A nanobody against a DUF3892 domain-containing protein

The starting design was a nanobody that sat with all three CDR loops against the strands and adjoining loops of a DUF3892 domain-containing protein from Nannocystis pusilla. Every structure and binding effect described here was computed, not measured.

Target sequence: MTTEFWISHVDHETRTDGSKGGIERVCAWKHDVAARKLTDKKSYTRAQVVALLQAIDLGTRARLNVFYTTTLNETTSTWDRGAEVVLTRDGKYITTTPTDTTRDNLDELPKCDC

Starting nanobody: QVQLVESGGGLVQPGGSLRLSCAASGFTFRYYIMGWFRQDPGKEREFVAALSPTGVKTAYADSVKGRFTISRDNAKNTLYLQMNNPKPEDTAVYYCARTSGLDVVRDPEDYDYWGQGTQVTVSS

In silico complex, binder last:
């Protein structure tokens, strides 16, 4: 059984020159598919998301967790599930799938509110 | 920190009107479904109305349909309840609430943050 998380918000590191750095934290919900709702909104550090993405079932070797982005469709007033969030090749950062050429391609999400 | 602060309650005559406001802070207001609930002493909270993030979808309790209107101003981070033609049975503490649900919901257990409430009294 795979736990599904939807990331709605991100915070970035601030570099010493004041510019935006990589993703430091995310705000993610658990998606309860049966109830059709998002629950248990929590803040997670990048390291925590990396660890969750690496977690596997020892018997089946299946991933235990999946993360997606989510955005509000302003025309329909509904939440759309976005891109799957994956580890970068070096396993240290997170990114979205295949239109992403940077290590932290979640920049369009608003700042965390949790 | 999420904060919801209701205002605009008070004494109103039957057949009059009153507008409640809920000022929201500490979260991205326009992303959330919002609702109004009310509670008499000794009773459970009762659903009044809910409104989707952009205002396209609404739900109302049957007892207020046609008399109350829920609305929001996302530029001002404010939720409203316009109470027209109030009746004595509308007397209650009114609460603003937030949910992360994917559609409007009526069950108070589906709402994760609540204001402290504002008293509305309709004279009999």
């Amino acid at each position: 059984m795979t736990t599904e998380f939807w990331i709605s918000h991100v915070d970035h590191e601030t570099r010493t020159d004041g510019s935006k750095g990589g993703i430091e934290r995310v705000c993610a919900w658990k998606h309860d598919v049966a109830a059709r709702k998002l629950t248990d909104k929590k803040s997670y550090t990048r390291a925590q998301v990396v660890a969750l993405l690496q977690a596997i079932d020892l018997g089946t070797r299946a991933r235990l967790n999946v993360f997606y982005t989510t955005t509000l469709n302003e025309t329909t007033s509904t939440w759309d599930r976005g891109a799957e969030v994956v580890l970068t090749r070096d396993g240290k950062y997170i990114t979205t799938t295949p239109t992403d050429t940077t290590r932290d391609n979640l920049d369009e999400l608003p700042k965390c509110d949790c | 920190q999420v904060q919801l602060v209701e205002s605009g309650g008070g004494l109103v005559q039957p057949g009059g009107s009153l507008r409640l406001s809920c000022a929201a802070s500490g979260f991205t207001f326009r992303y959330y479904i919002m609702g109004w609930f009310r509670q008499d002493p000794g009773k459970e909270r009762e659903f009044v109305a809910a409104l989707s993030p952009t205002g396209v979808k609404t739900a109302y309790a049957d007892s207020v349909k046609g008399r109350f209107t829920i609305s929001r101003d996302n530029a001002k981070n404010t939720l409203y309840l316009q109470m027209n033609n109030p009746k004595p049975e509308d007397t209650a503490v009114y609460y603003c609430a937030r949910t992360s649900g994917l559609d409007v919901v009526r069950d108070p257990e589906d709402y994760d943050y609540w204001g402290q409430g504002t008293q509305v009294t309709v004279s009999s």

Numbering is sequential along each chain and follows no antibody scheme. In CDR1, Y31 lay against target H9, L72, W79 and P110, while Y32 met target W29 and K41. CDR2 gathered around target S77. In CDR3, S100 and L102 covered target W29, R36 through L38 and W79, and D110 formed a salt bridge with target K37. All mutations were made in the nanobody, each time on the best design so far, the parent.

Round 1 tried L102->V in CDR3, and predicted affinity fell. The leucine had rested against target R36, K37, L38 and W79, whereas the valine variant could not be placed reliably. The shorter side chain may not span that patch.

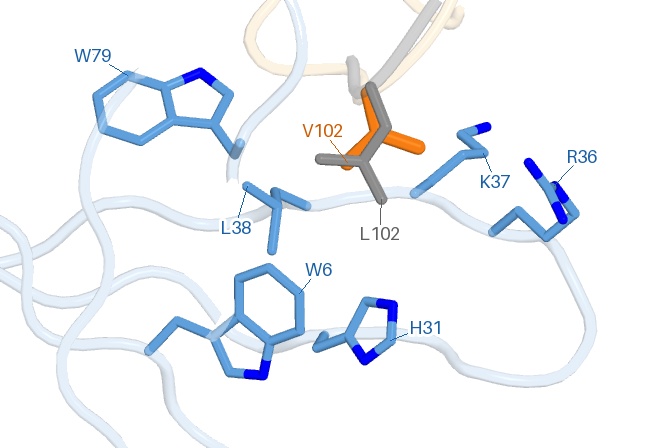
L102->V beside target R36, K37, L38 and W79, with the old side chain gray, the new one orange and target residues blue. In every panel, a dashed line is a polar contact in that particular model; the discussion ignores those that don't recur across predictions.

Round 2 combined Y31->F in CDR1 with S52->Q in CDR2 and came out behind in the prediction. Y31 lost its hydroxyl, and the small serine that had hydrogen-bonded to target S77 became a longer amide. No dependable pose emerged, and the effects cannot be separated.

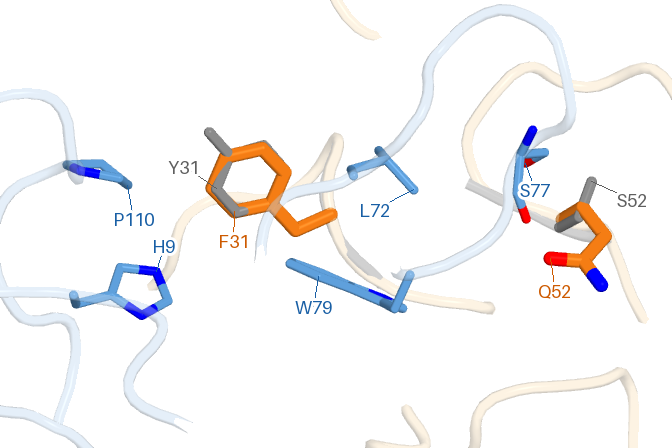
Y31->F and S52->Q laid onto the parent's pose, with target H9, L72, S77, W79 and P110.

In round 3, S100->M in CDR3 was predicted to stabilize the complex, and it was kept. Serine had touched target W29 and hydrogen-bonded to the L38 backbone. Methionine gave up that bond but reached target S8, H9, W29 and W79, and its flexible, nonpolar chain probably suited the tryptophan rings. Elsewhere, binder Y32 left target W29 and bonded to H9, and binder R98 gained a salt bridge to target D113.

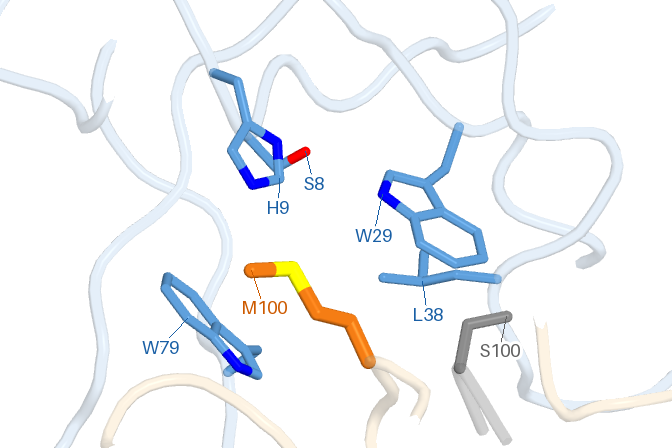
S100->M among target S8, H9, W29, L38 and W79.

Round 4 paired R98->L with L102->Y in CDR3, and predicted affinity was lower. Replacing R98 removed a positive charge near target K41, but also the salt bridge to D113. Tyrosine put a bulky ring where L102 had met target W6, R36 and K37. Either change could be responsible, and there was no trustworthy pose to inspect.

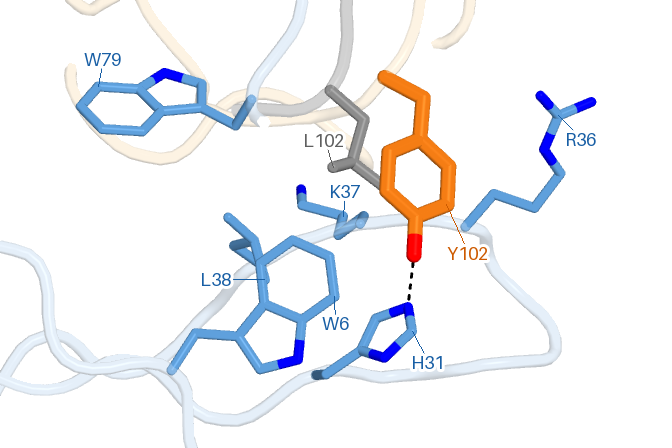
L102->Y with target W6, H31, R36, K37, L38 and W79.

P53->M in CDR2, round 5, was predicted to be strongly deleterious. Proline had nestled against target L72 and S77, and the variant found no convincing placement. Because proline restricts the backbone, it may have helped hold the loop in shape.

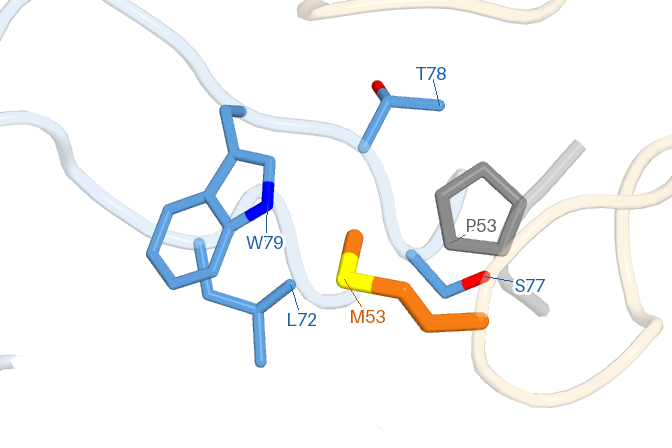
P53->M near target L72, S77, T78 and W79.

Round 6 made Y31->L and Y32->F in CDR1, and predicted affinity fell sharply. Gone were the ring that lay against target L72, W79 and P110 and the hydroxyl of Y32, which had bonded to target H9 and D113. The variant's pose was uncertain, as was each mutation's share of the loss.

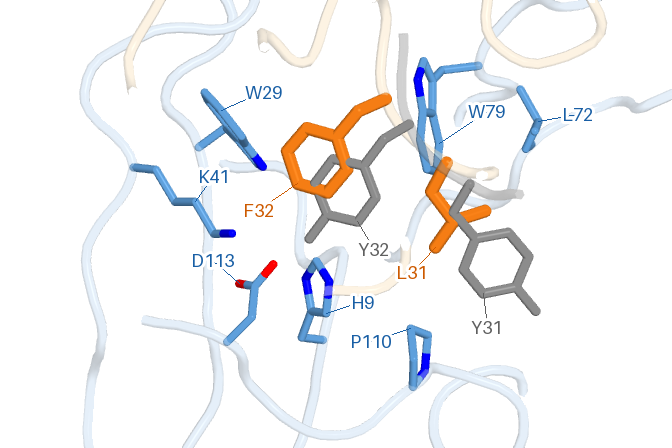
Y31->L and Y32->F with target H9, L72, W79, P110 and D113.

In round 7, T54->F in CDR2 was predicted to be neutral, so the parent stayed. Both residues touched target E74 and S77 and bonded to S77 through their backbone. Phenylalanine lost the side-chain hydrogen bond to S77 but reached target L72, plausibly an even trade.

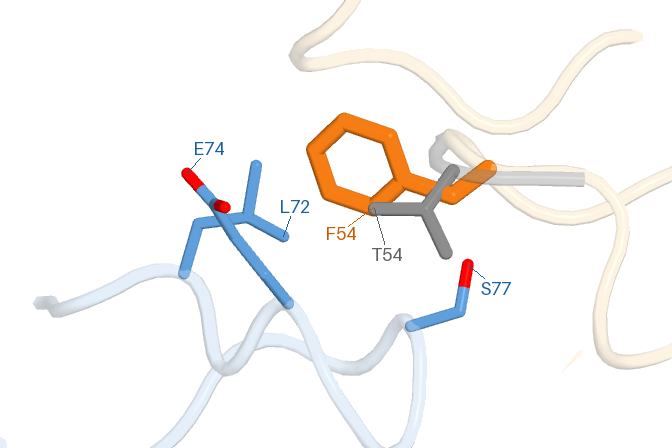
T54->F beside target L72, E74 and S77.

Round 8 introduced G101->H in CDR3, which came out ahead in the prediction and joined M100 in the parent. Glycine had only grazed target L38 and W79. Histidine lay along target R36 and K37 and hydrogen-bonded to the backbone of A35 and R36, so its polar ring probably gave the loop a new anchor. The pose shifted too, with binder M100 now pairing backbone to backbone with target L38, and binder Y31 leaving target L72 and bonding to H9.

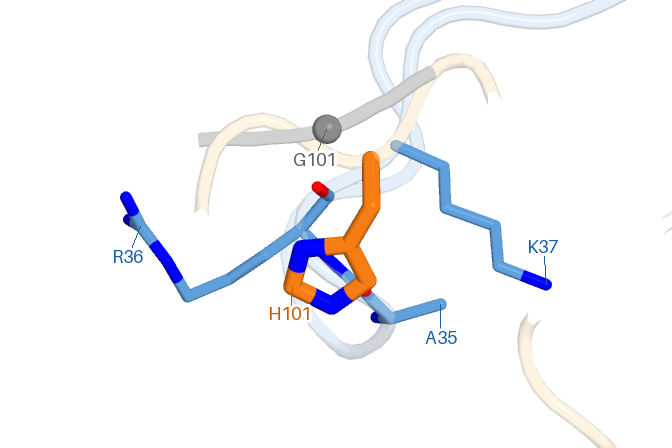
G101->H with target A35, R36 and K37, the earlier binder laid onto the new pose.

Round 9 put P53->M and T54->F together and was predicted to destabilize the complex greatly. The original CDR2 pair had covered target L72, E74 and S77, and the variant could not be positioned with confidence. The earlier single mutations point to the lost proline as the likelier cause.

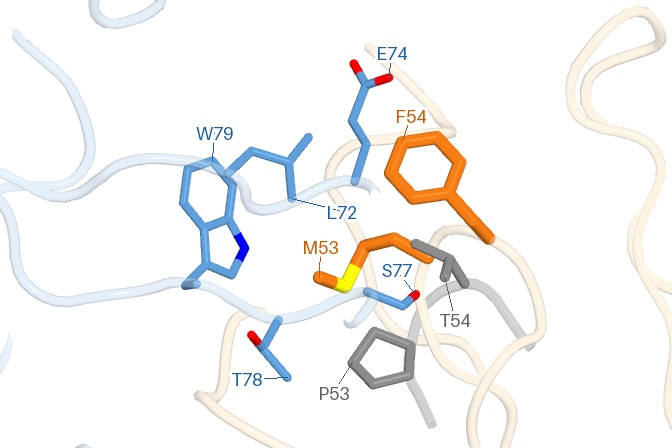
P53->M and T54->F with target L72, E74, S77, T78 and W79.

With M100->I in round 10, predicted affinity was much lower. Isoleucine still touched target W29, L38 and W79, but the backbone pairing with L38 disappeared, and neighboring H101 lost its bond to target A35 and its packing against R36. Branching so close to the backbone may have disturbed the lie of CDR3.

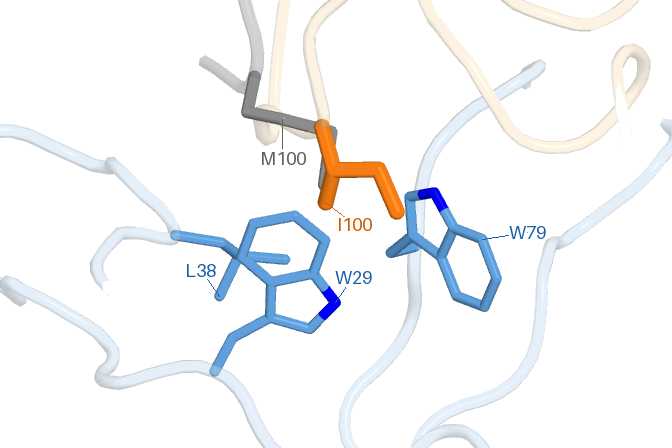
M100->I among target W29, L38 and W79.

Round 11 tried P53->M alone on the current parent, and it came out far behind in the prediction. Methionine kept proline's contacts with target L72 and S77, reached W79 and made a backbone bond to S77. However, binder M100 came away from target L38, and binder Y31 lost its bond to target H9. The local gains seem to have cost the fit of the other loops.

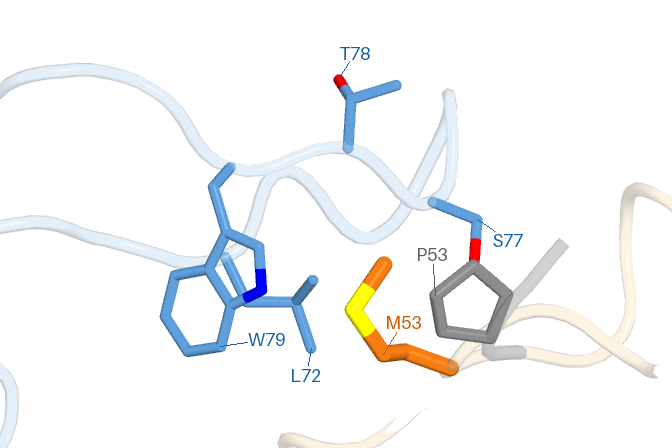
P53->M beside target L72, S77, T78 and W79.

In round 12, D110->S in CDR3 was predicted to be highly deleterious. In this parent the aspartate only brushed target K37, and the variant had no reliable pose. So slight a contact does not explain the size of the loss.

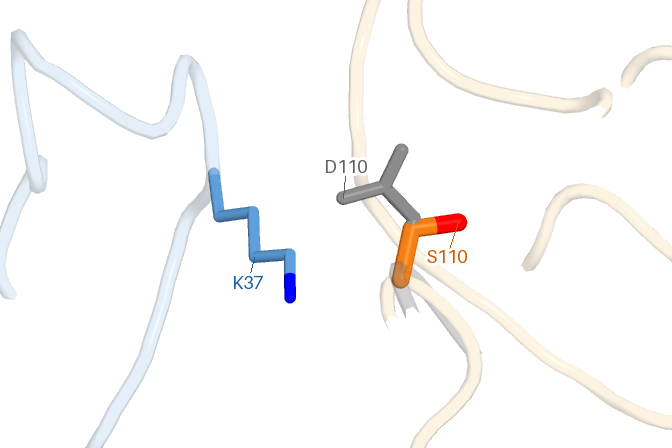
D110->S laid onto the parent's pose, near target K37.

Round 13 made T54->V, and predicted affinity dropped steeply. Valine is close to threonine in shape but lacks its hydroxyl. It retained contact with target E74 and the backbone bond to S77, but lost the side-chain bond and packing there and, unlike phenylalanine, did not reach L72. That uncompensated loss may have loosened the wider interface, since the bonds from binder Y31 to target H9 and binder M100 to target L38 also went.

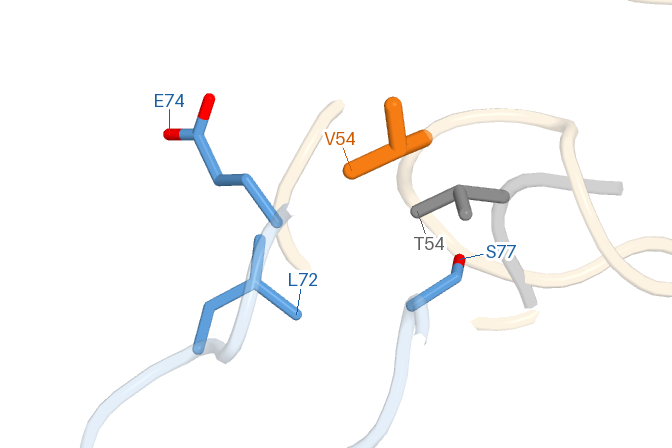
T54->V with target L72, E74 and S77.

D110->M, in round 14, was predicted to destabilize the complex severely. A nonpolar chain replaced the carboxylate at the fringe of target K37, and no credible pose resulted. Since serine fared similarly, the aspartate may matter for longer-range attraction or for loop shape, though the contacts establish neither.

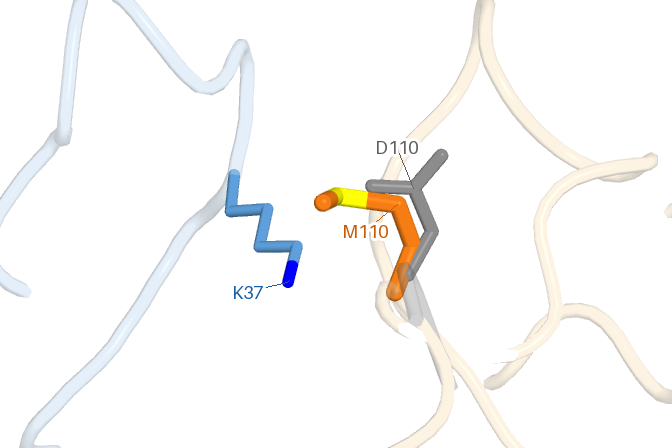
D110->M laid onto the parent's pose, near target K37.

Round 15 combined T54->F with K57->N in CDR2. Predicted affinity rose greatly, and both mutations entered the parent. Phenylalanine again exchanged a side-chain bond to target S77 for contact with L72. Lysine had hardly reached target T76 and T78, whereas the shorter, neutral asparagine hydrogen-bonded to the T76 backbone. The neutral result for F54 on an earlier parent suggests that N57 mattered, but N57 was never tried alone, so the gain belongs to the pair.

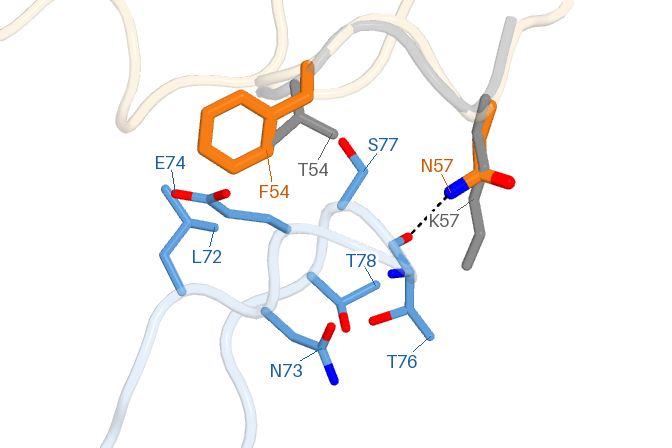
T54->F and K57->N with target L72, E74, T76, S77 and T78.

Round 16 brought R30->L in CDR1 and M100->L in CDR3, and predicted affinity was lower. L30 settled against target L72, which arginine had only skimmed. L100 preserved the contacts with target W29 and L38, including the backbone pairing, but no longer touched W79, and binder D110 lost its backbone bond to target K37. Leucine's shorter reach at position 100 is a possible cause, although neither mutation was isolated.

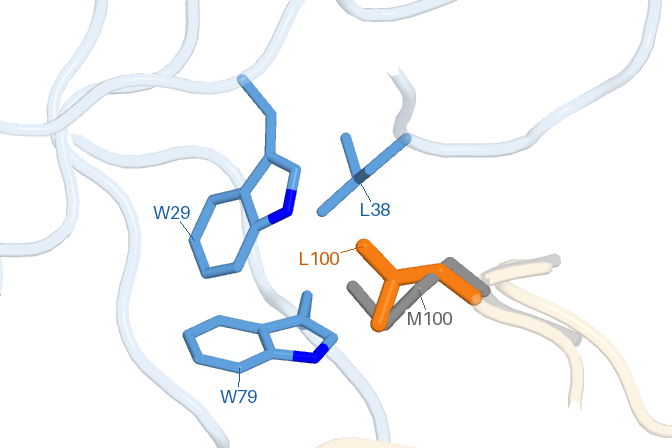
M100->L among target W29, L38 and W79.

In round 17, Y31->R came out far behind in the prediction. Tyrosine had lain against target H9 and W79 and hydrogen-bonded to H9 and D113, with its backbone bonded to W79. The arginine variant could not be placed securely. A flexible, charged chain is probably a poor substitute for that ring.

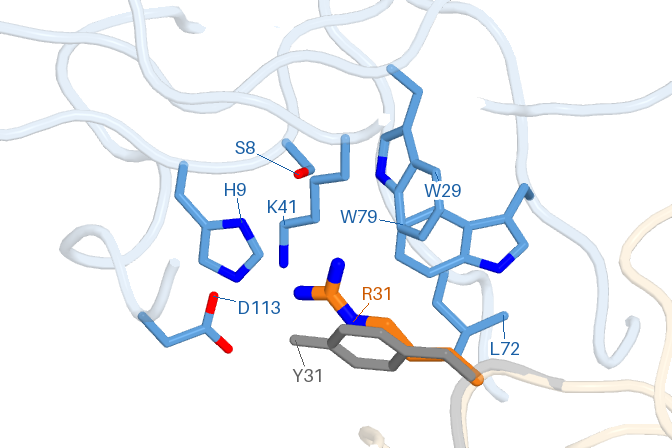
Y31->R laid onto the parent's pose, with target H9, W29, K41, W79 and D113.

Round 18 tried M100->Q, which was predicted to be strongly deleterious. Glutamine is about as long as methionine, but it would bring a polar amide among target W29, L38 and W79. No well-defined pose was found, and the cost of burying that amide is a plausible reason for the loss.

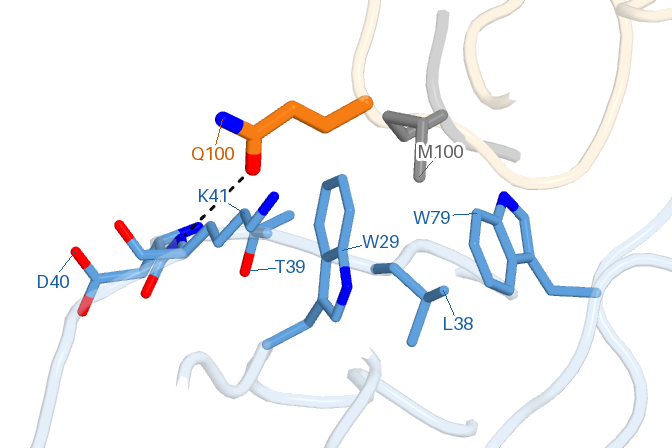
M100->Q with target W29, L38, T39, D40, K41 and W79.

The best design was that of round 15, carrying T54->F, K57->N, S100->M and G101->H. Its predicted affinity was far higher than that of the starting nanobody, and its interface was modelled with confidence.

Final nanobody: QVQLVESGGGLVQPGGSLRLSCAASGFTFRYYIMGWFRQDPGKEREFVAALSPFGVNTAYADSVKGRFTISRDNAKNTLYLQMNNPKPEDTAVYYCARTMHLDVVRDPEDYDYWGQGTQVTVSS

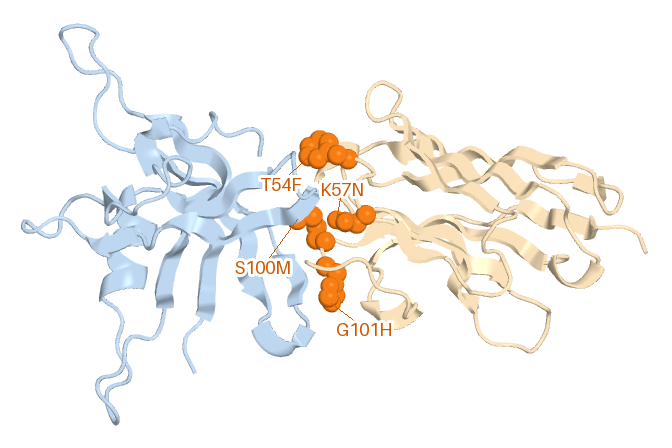
The whole final complex, with the target pale blue, the binder pale orange and the side chains that differ from the start as orange spheres.

Against this target, the predictions favor a CDR3 that combines nonpolar packing with hydrogen bonds to the target backbone from A35 to L38. Binder position 100 did best with a long, unbranched, nonpolar methionine reaching target W29 and W79. Beside it they favor histidine at 101, leucine at 102 and, for less clear reasons, aspartate at 110. In CDR1 they favor tyrosine at 31 against target H9 and W79. In CDR2 they favor proline at 53, with phenylalanine at 54 and asparagine at 57 together engaging target L72 through S77. The changes to avoid are isoleucine or glutamine at 100, valine at 54 or 102, arginine at 31, and loss of P53 or D110. Added contacts at one position were no guarantee of higher predicted affinity when the other loops lost their hydrogen bonds.